The target was the 14 kDa phosphohistidine phosphatase from Prymnesiophyceae.

Target sequence: MSVSPSLFESARAVDIDVGVFKYVLINMSDNRTLRARKLVRGYNGCEFHADVLSLATTRLVDPNITLNCVGGGRINHDAEHKKIHIYGYSQGFGRADHASATELCREAFGADYTLTWSDEGY

Starting nanobody (VHH), numbered sequentially along the chain: QVQLVESGGGSVQAGGSLRLSCAASGNIYSILVMGWFRQAPGKEREGVAALPTSGGSTYYADSVKGRFTVSLDNAKNTVYLQMNSLKPEDTALYYCAAIAIIRDPSTGRLVVNNYWGQGTQVTVSA

In silico complex, binder last:
Amino acid sequence: MSVSPSLFESARAVDIDVGVFKYVLINMSDNRTLRARKLVRGYNGCEFHADVLSLATTRLVDPNITLNCVGGGRINHDAEHKKIHIYGYSQGFGRADHASATELCREAFGADYTLTWSDEGY
Amino acid sequence: QVQLVESGGGSVQAGGSLRLSCAASGNIYSILVMGWFRQAPGKEREGVAALPTSGGSTYYADSVKGRFTVSLDNAKNTVYLQMNSLKPEDTALYYCAAIAIIRDPSTGRLVVNNYWGQGTQVTVSA
């Protein structure tokens, strides 16, 4: 009898809207195996990086998972032209490792996307 | 620090209703998510329902959708779980949980911390 994939295994690495919005980089740890992976989350309409984290965390409910925000910034996702630009920082959580977030987006969106990042901006 | 105190558990017949409460105290403005988990005998703990304190969509486990409702009273800093149409399969120890941010004094950065209540027993007789 097979078991369903755990939330740790099945969670999307990248879950972002289209447009310009705040994003957070999340470290997701599996408390049973001690493995960890990074997630990118960003949603329109979030005034603060903590709002992004609140929504993302509500979608990742599991008693065996610990989530930690390891920084934030902003994403400009232009889906029409297949471009993603990642930049800025979070005043509370600090600047995310935008290179890491960009590589996750490259894996999720594929080779036809143009991806760039910068430590500048807000 | 955040403290969580559950109440409202008890025994009911199948088809009945119960309302669980979880009062939060301490650094309550740091709370991002509040919710409910449960653990039945011989089973792993599972998520039941959760809501973001920033507003937005709530989470419900498939097994409770349409029967359970989670809500938050901001004035009392209390999350509720209204459980209707209860089944014997809902018998479990129910835990309140909160996810909060705290400022790490060594780095000045915000980090996430998890808090759990002591649990309240719900028993549903056939």
């Amino acid at each position: 009898m097979s078991v369903s994939p755990s939330l740790f295994e099945s969670a999307r690495a990248v879950d972002i809207d289209v447009g310009v919005f705040k994003y957070v980089l999340i470290n997701m740890s599996d408390n049973r195996t001690l493995r960890a992976r990074k997630l990118v989350r960003g949603y329109n309409g979030c005034e603060f990086h903590a709002d992004v984290l609140s929504l993302a965390t509500t979608r990742l409910v599991d008693p065996n998972i610990t989530l930690n925000c390891v920084g934030g910034g902003r994403i400009n996702h232009d889906a029409e032209h297949k471009k993603i630009h990642i930049y800025g920082y979070s005043q509370g959580f600090g600047r995310a490792d935008h290179a890491s977030a960009t590589e996750l987006c490259r894996e999720a969106f594929g080779a036809d996307y143009t991806l760039t990042w910068s430590d500048e901006g807000y | 620090q955040v403290q969580l105190v559950e109440s409202g558990g008890g025994s009911v017949q199948a088809g009945g209703s119960l309302r669980l409460s979880c009062a939060a105290s301490g650094n309550i403005y740091s709370i991002l998510v509040m919710g409910w988990f449960r653990q039945a005998p011989g089973k792993e703990r599972e998520g039941v329902a959760a809501l973001p304190t920033s507003g937005g969509s709530t989470y419900y486990a498939d097994s409770v959708k349409g029967r359970f409702t989670v809500s938050l009273d901001n004035a009392k800093n209390t999350v509720y779980l209204q459980m209707n149409s209860l089944k014997p399969e809902d018998t479990a120890l129910y835990y309140c949980a909160a996810i909060a941010i705290i400022r790490d004094p060594s780095t000045g950065r915000l980090v996430v911390n998890n808090y759990w209540g002591q649990g309240t027993q719900v028993t549903v007789s056939a």

All structures and binding effects described here are computed estimates that only experiments could confirm.

The first variant carried L32→V in CDR1 of the binder. L32 lay against L53 and S54 in a target helix and formed a backbone hydrogen bond with that serine. The substitution was predicted to reduce affinity sharply, and the starting design remained the parent. No reliable binding mode emerged. Valine is shorter than leucine and branches next to the backbone, so it may have been unable to reach the helix in the same way.

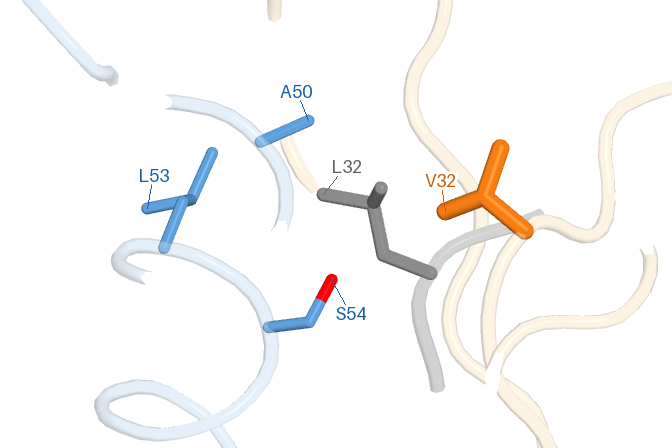
Binder edit L32→V beside target A50, L53 and S54, with the old side chain in gray, the new one in orange and target residues in blue. In every panel, a dashed line is a polar contact in that particular model; the discussion ignores those that don't recur across predictions.

The next variant combined S30→R in CDR1 with L110→K in CDR3. S30 had no persistent target contact, whereas L110 rested on target loop residues G92 and F93 and shared a backbone hydrogen bond with G92. Per the model, the pair probably boosted affinity, and this variant became the parent. R30 lay against target A50 and formed a salt bridge with target D51, while K110 stayed on G92 and F93 without the hydrogen bond.

Elsewhere, binder T53 and S54 gained backbone hydrogen bonds to target S54, and binder I99 reached target V61. Binder V33 lost target S54, binder Y59 lost V61, and binder V112 lost its backbone hydrogen bond to target N68. The new charge pair is a plausible source of the gain, but neither edit was tested alone.

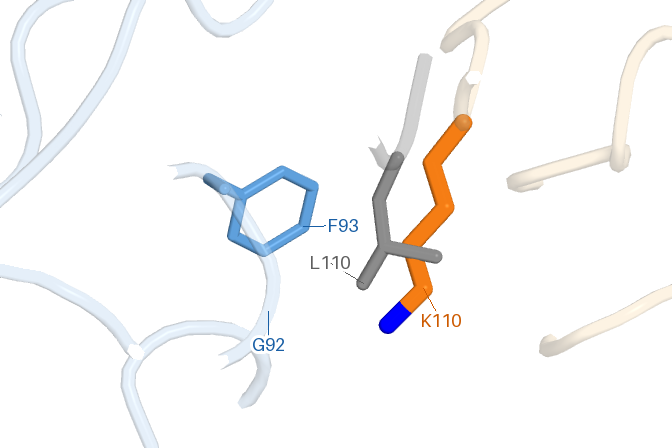
Binder edit L110→K beside target G92 and F93.

P52→A in CDR2 was paired with N114→D in CDR3. P52 had sat against target helix residues S54, L55 and T58, and N114 had hydrogen-bonded to the backbone of target D62 and I65. Compared with the parent, the variant gave far looser predicted binding and was discarded. It could not be placed on the target with confidence. Alanine lacks the rigid ring of proline, and aspartate would bring negative charge near target D62, so either edit could have been responsible.

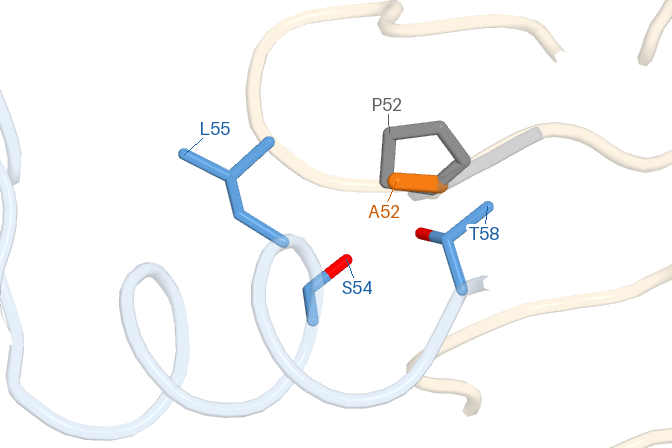
Binder edit P52→A beside target S54, L55 and T58, with the variant superimposed on the parent's pose.

S106→V altered a CDR3 residue that had no lasting contact with the target. The model suggested that the edit left affinity about where it was, and the parent was retained. Valine also stayed clear of the target, so its added hydrophobic surface presumably had nothing to bury itself against.

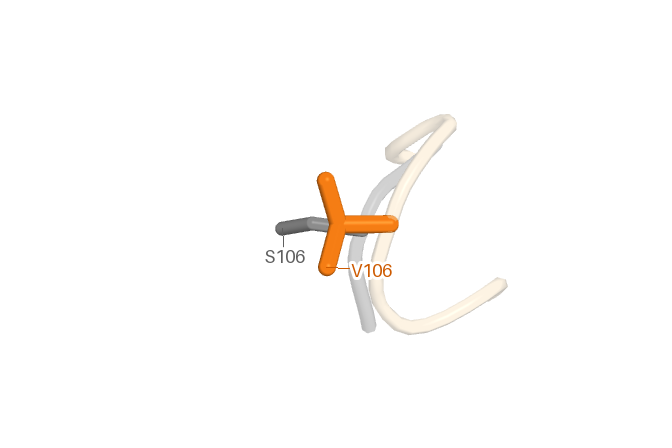
Binder edit S106→V, with no target residue near enough to be shown.

L32→Y placed an aromatic ring in CDR1, where the parent's leucine touched target A50, L53 and S54 and kept its backbone hydrogen bond to S54. With this edit in place, the binder was predicted to underperform the parent, and leucine was kept. The nanobody adopted a different pose, with Y32 against target N27, N68 and V70. Taken with the valine result, this suggested that the site on the helix suited the particular size and shape of leucine.

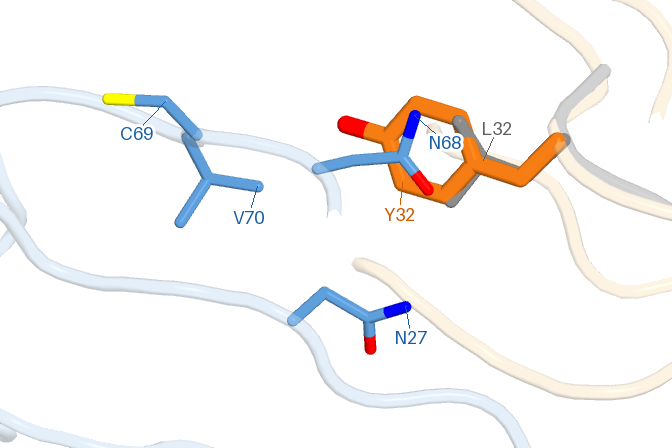
Binder edit L32→Y beside target N27, N68, C69 and V70, with the parent superimposed on the variant's pose.

L51→M changed a CDR2 residue that only grazed target T58. The substitution was predicted to be essentially neutral with respect to affinity and was not carried forward. Methionine made the same marginal contact. The two side chains are both nonpolar and similar in volume, which probably made them interchangeable here.

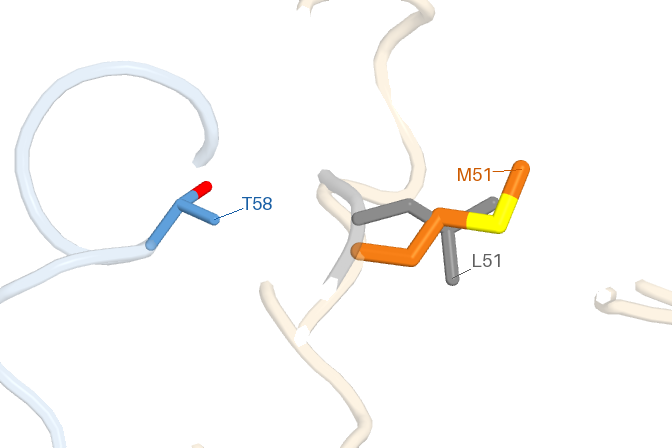
Binder edit L51→M beside target T58.

N114→F replaced the CDR3 asparagine that hydrogen-bonded to the backbone of target D62 and I65. Per the model, the edit probably lowered affinity, so the parent stood. F114 leaned on target V61 and D62, but binder W116 lost its contact with V61 and binder K110 lost target F93. The ring could not hydrogen-bond as the amide had, and its bulk may have displaced W116 from the target loop.

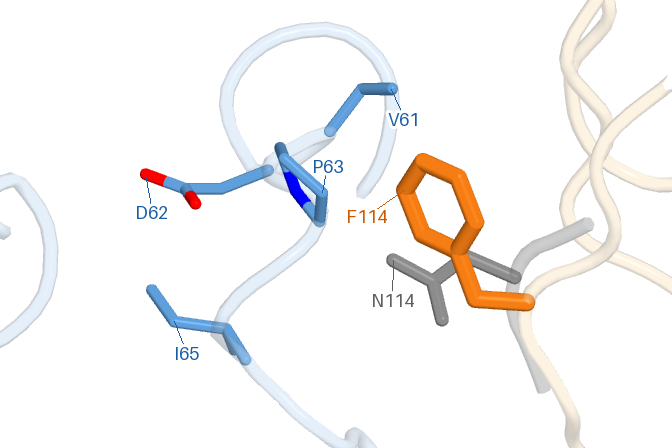
Binder edit N114→F beside target V61, D62, P63 and I65.

L32→S introduced a small polar residue in place of the CDR1 leucine that covered target A50, L53 and S54. Relative to the parent, it produced much looser computed binding and was rejected. The model found no dependable pose. Serine, valine and tyrosine can all make the same backbone hydrogen bond in principle, so their poorer results pointed to the fit of the leucine side chain as the important feature.

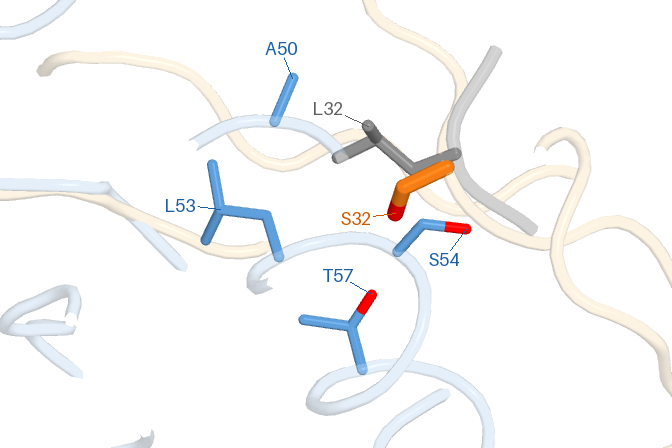
Binder edit L32→S beside target A50, L53, S54 and T57, with the variant superimposed on the parent's pose.

L51→E put an acidic side chain at the CDR2 position that brushed target T58. The model suggested that this left affinity lower than before, and the edit was dropped. E51 still had only a glancing contact with T58, while binder K110 came away from target F93. The local contacts did not explain the decline. Since methionine was tolerated, one possibility is that a nonpolar residue here supports CDR2 within the nanobody's own fold.

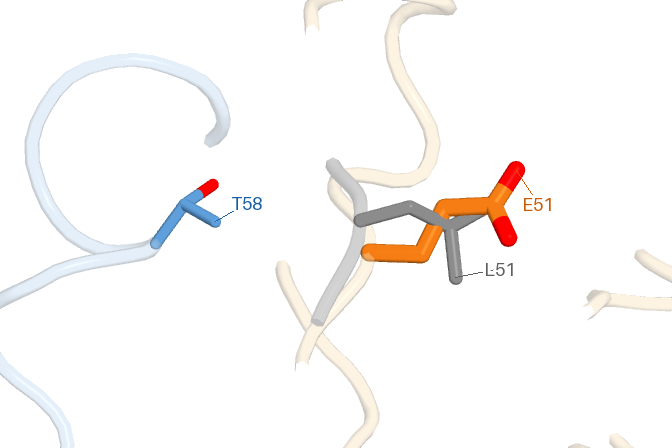
Binder edit L51→E beside target T58.

V112→Y enlarged a CDR3 residue that lightly touched L67 and C69 on a target strand. With tyrosine in place, the binder appeared in the model to fall far short of the parent, which was kept. No convincing complex was obtained. The light contact of valine did not necessarily mean there was room to spare, and the larger ring may have crowded the strand or distorted CDR3.

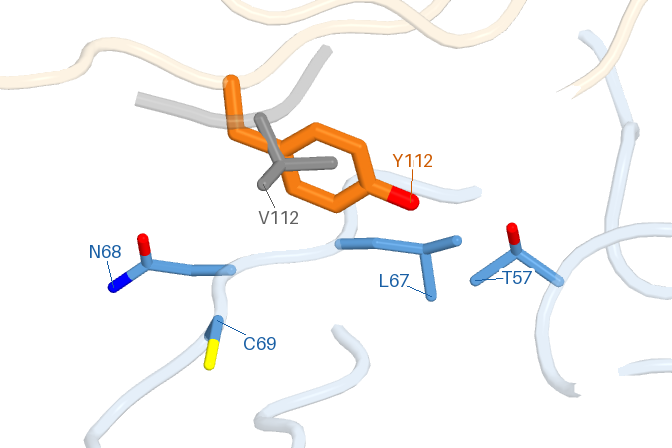
Binder edit V112→Y beside target T57, L67, N68 and C69, with the variant superimposed on the parent's pose.

I101→M exchanged the CDR3 isoleucine that rested against target F93. The substitution reduced predicted affinity and was not adopted. M101 still reached F93, but binder L32 lost target A50, binder I99 lost target T57, and binder W116 lost target V61. These scattered losses suggested that the stiffer, branched isoleucine helped seat the nanobody in a way that flexible methionine did not.

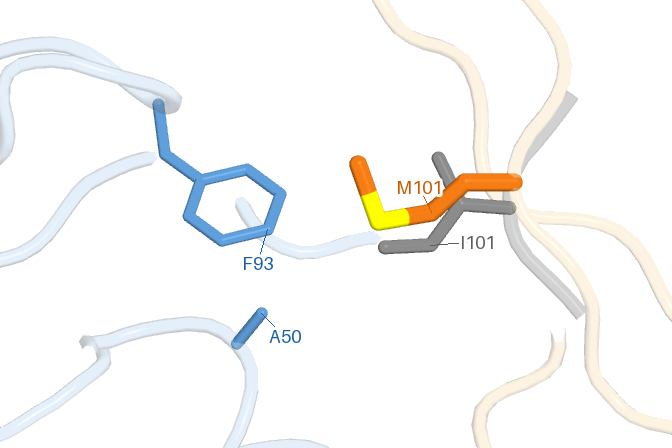
Binder edit I101→M beside target A50 and F93.

P52→L and S54→L were introduced together in CDR2. P52 had contacted target S54, L55 and T58, while binder S54 touched target D51 and hydrogen-bonded to target S54 through both backbone and side chain. Per the model, the pair probably lowered affinity by a wide margin, and the parent was unchanged. The variant lacked a trustworthy pose. The leucines may have crowded the helix, and they removed both a rigid ring and a hydrogen-bonding hydroxyl. Both variants lacking P52 fared very poorly, but each carried a second edit, so the role of the proline was not isolated.

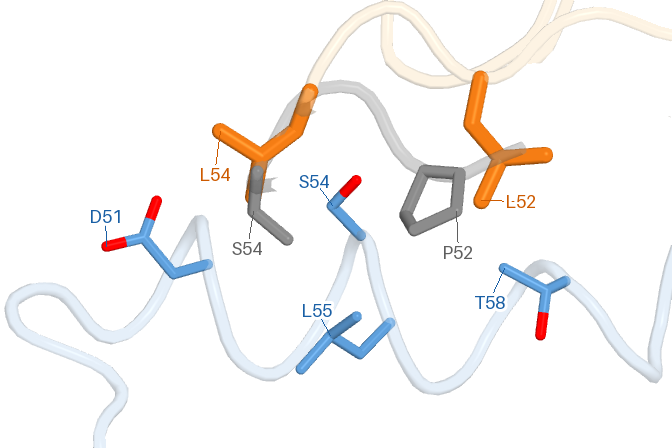
Binder edits P52→L and S54→L beside target D51, S54, L55 and T58.

Y59→I replaced a CDR2 tyrosine that, in the parent, lay against R59 in the loop following the target helix. Compared with the parent, the edit produced tighter predicted binding, and the variant became the new parent. I59 kept the contact with target R59 and added one with target T58. The compact, branched side chain probably fitted the end of the helix more closely than the long aromatic one.

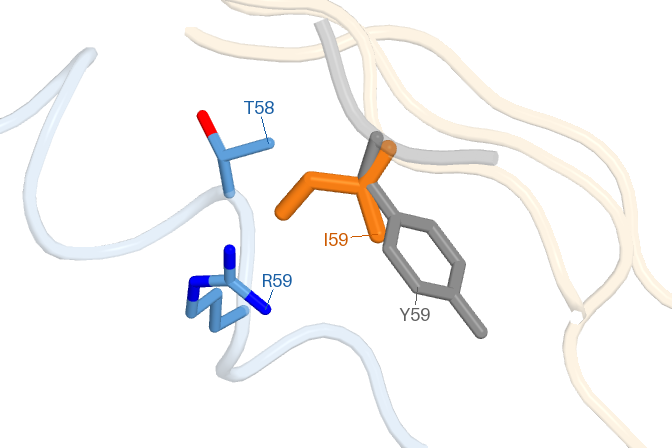
Binder edit Y59→I beside target T58 and R59.

N114→S shortened the CDR3 asparagine, which in this parent hydrogen-bonded to the backbone of target I65. The model suggested that the edit left affinity higher than before, and it was carried forward into a new parent. S114 made only slight contact with I65 and the hydrogen bond was gone, so the contacts did not account for the gain. Alongside the results for phenylalanine and, less directly, aspartate, it hinted that a small, uncharged side chain mattered more here than that bond.

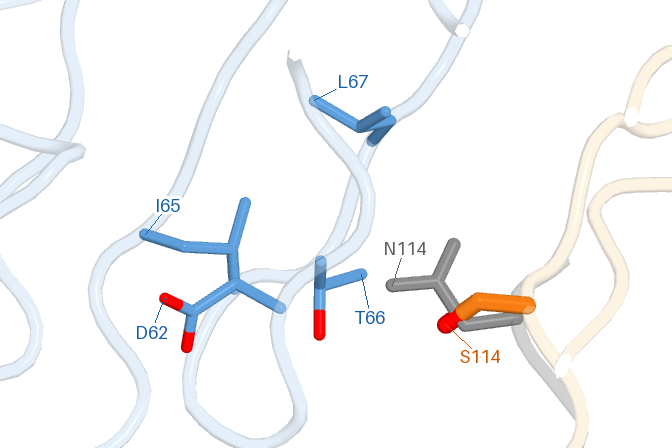
Binder edit N114→S beside target D62, I65, T66 and L67.

A50→Y enlarged a CDR2 residue of the binder that just reached target T58. With this edit in place, the binder was predicted to underperform the parent severely, and alanine was retained. Y50 did make fuller contact with T58, so the contacts alone did not explain the loss. The ring may have been too large for the space between the nanobody and the helix.

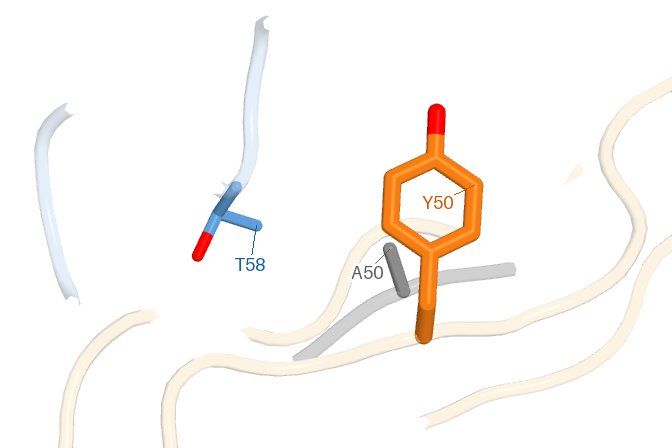
Binder edit A50→Y beside target T58.

I102→T made a CDR3 residue with no consistent target contact smaller and more polar. The substitution had no appreciable effect on predicted affinity and was not kept. T102 likewise stayed off the target, although binder V33 regained contact with target S54. Like position 106, this site probably contributed little to the interface.

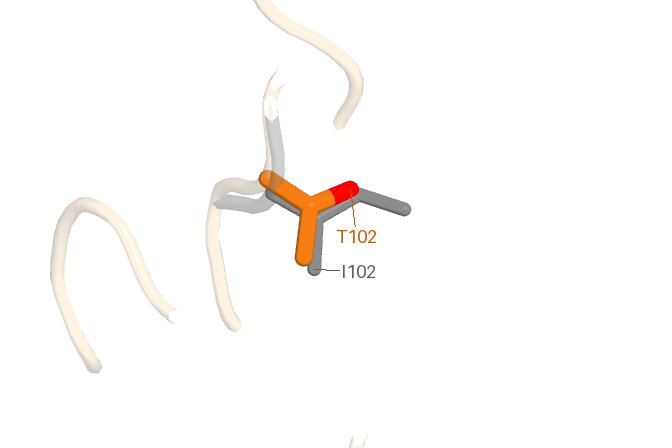
Binder edit I102→T, with no target residue near enough to be shown.

I59→Y restored the original CDR2 tyrosine in place of the isoleucine that touched target T58 and R59. Per the model, the reversion probably lowered affinity, and isoleucine was kept. Y59 contacted R59 but not T58. This mirrored the forward edit, now in a binder carrying S114, and supported the inference that isoleucine helped by reaching T58.

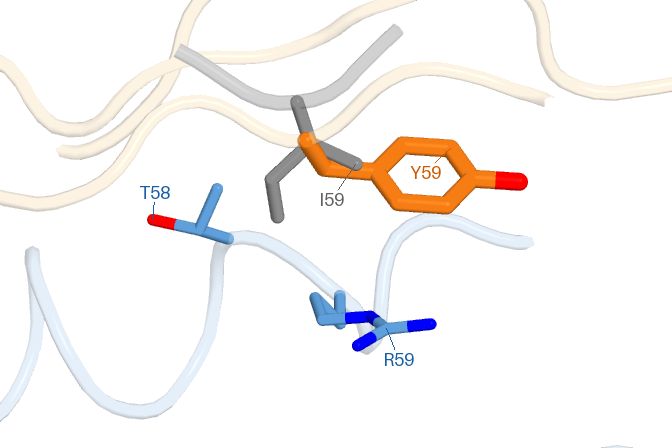
Binder edit I59→Y beside target T58 and R59.

The best design overall carried S30→R, Y59→I, L110→K and N114→S. It was predicted to bind far better than the starting nanobody, and its interface was modelled with confidence.

Final sequence: QVQLVESGGGSVQAGGSLRLSCAASGNIYRILVMGWFRQAPGKEREGVAALPTSGGSTIYADSVKGRFTVSLDNAKNTVYLQMNSLKPEDTALYYCAAIAIIRDPSTGRKVVNSYWGQGTQVTVSA

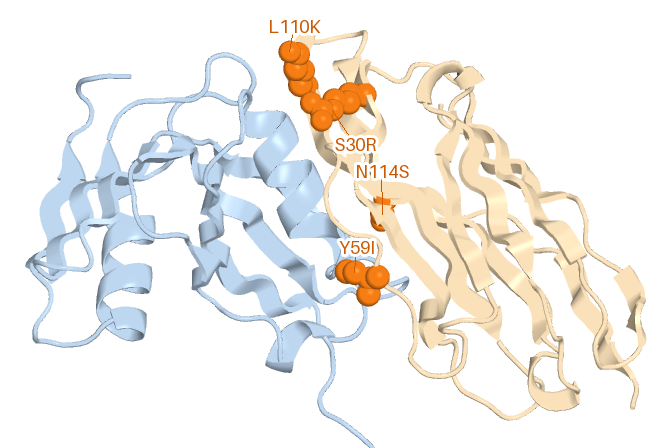
The final complex, with the target in pale blue, the binder in pale orange and side chains that differ from the start as orange spheres.

The predictions favored a binder that closely covered the target helix from A50 to T58, mainly with compact nonpolar side chains. Leucine at binder position 32 fitted target A50, L53 and S54, and was preferred over every replacement tried. Binder V33, P52, I59 and I99 continued this cover toward T57 and T58, with isoleucine favored over tyrosine at 59. Polar partners completed the helix contact: binder R30 paired with target D51, and binder T53 and S54 hydrogen-bonded to target S54. On either side, binder F37 and W116 met the target loop at V61, while binder I101, K110 and V112 gathered around target F93, with isoleucine preferred to methionine at 101.

At the margins of the interface, the predictions favored a small, uncharged residue at binder position 114 and a nonpolar one at 51, and tolerated the changes tried at 102 and 106. They argued against large aromatic rings at binder positions 32, 50, 59, 112 and 114, against shortening L32, and against an acidic residue at 51. More tentatively, because the evidence came from paired edits, they also argued against replacing binder P52 or S54.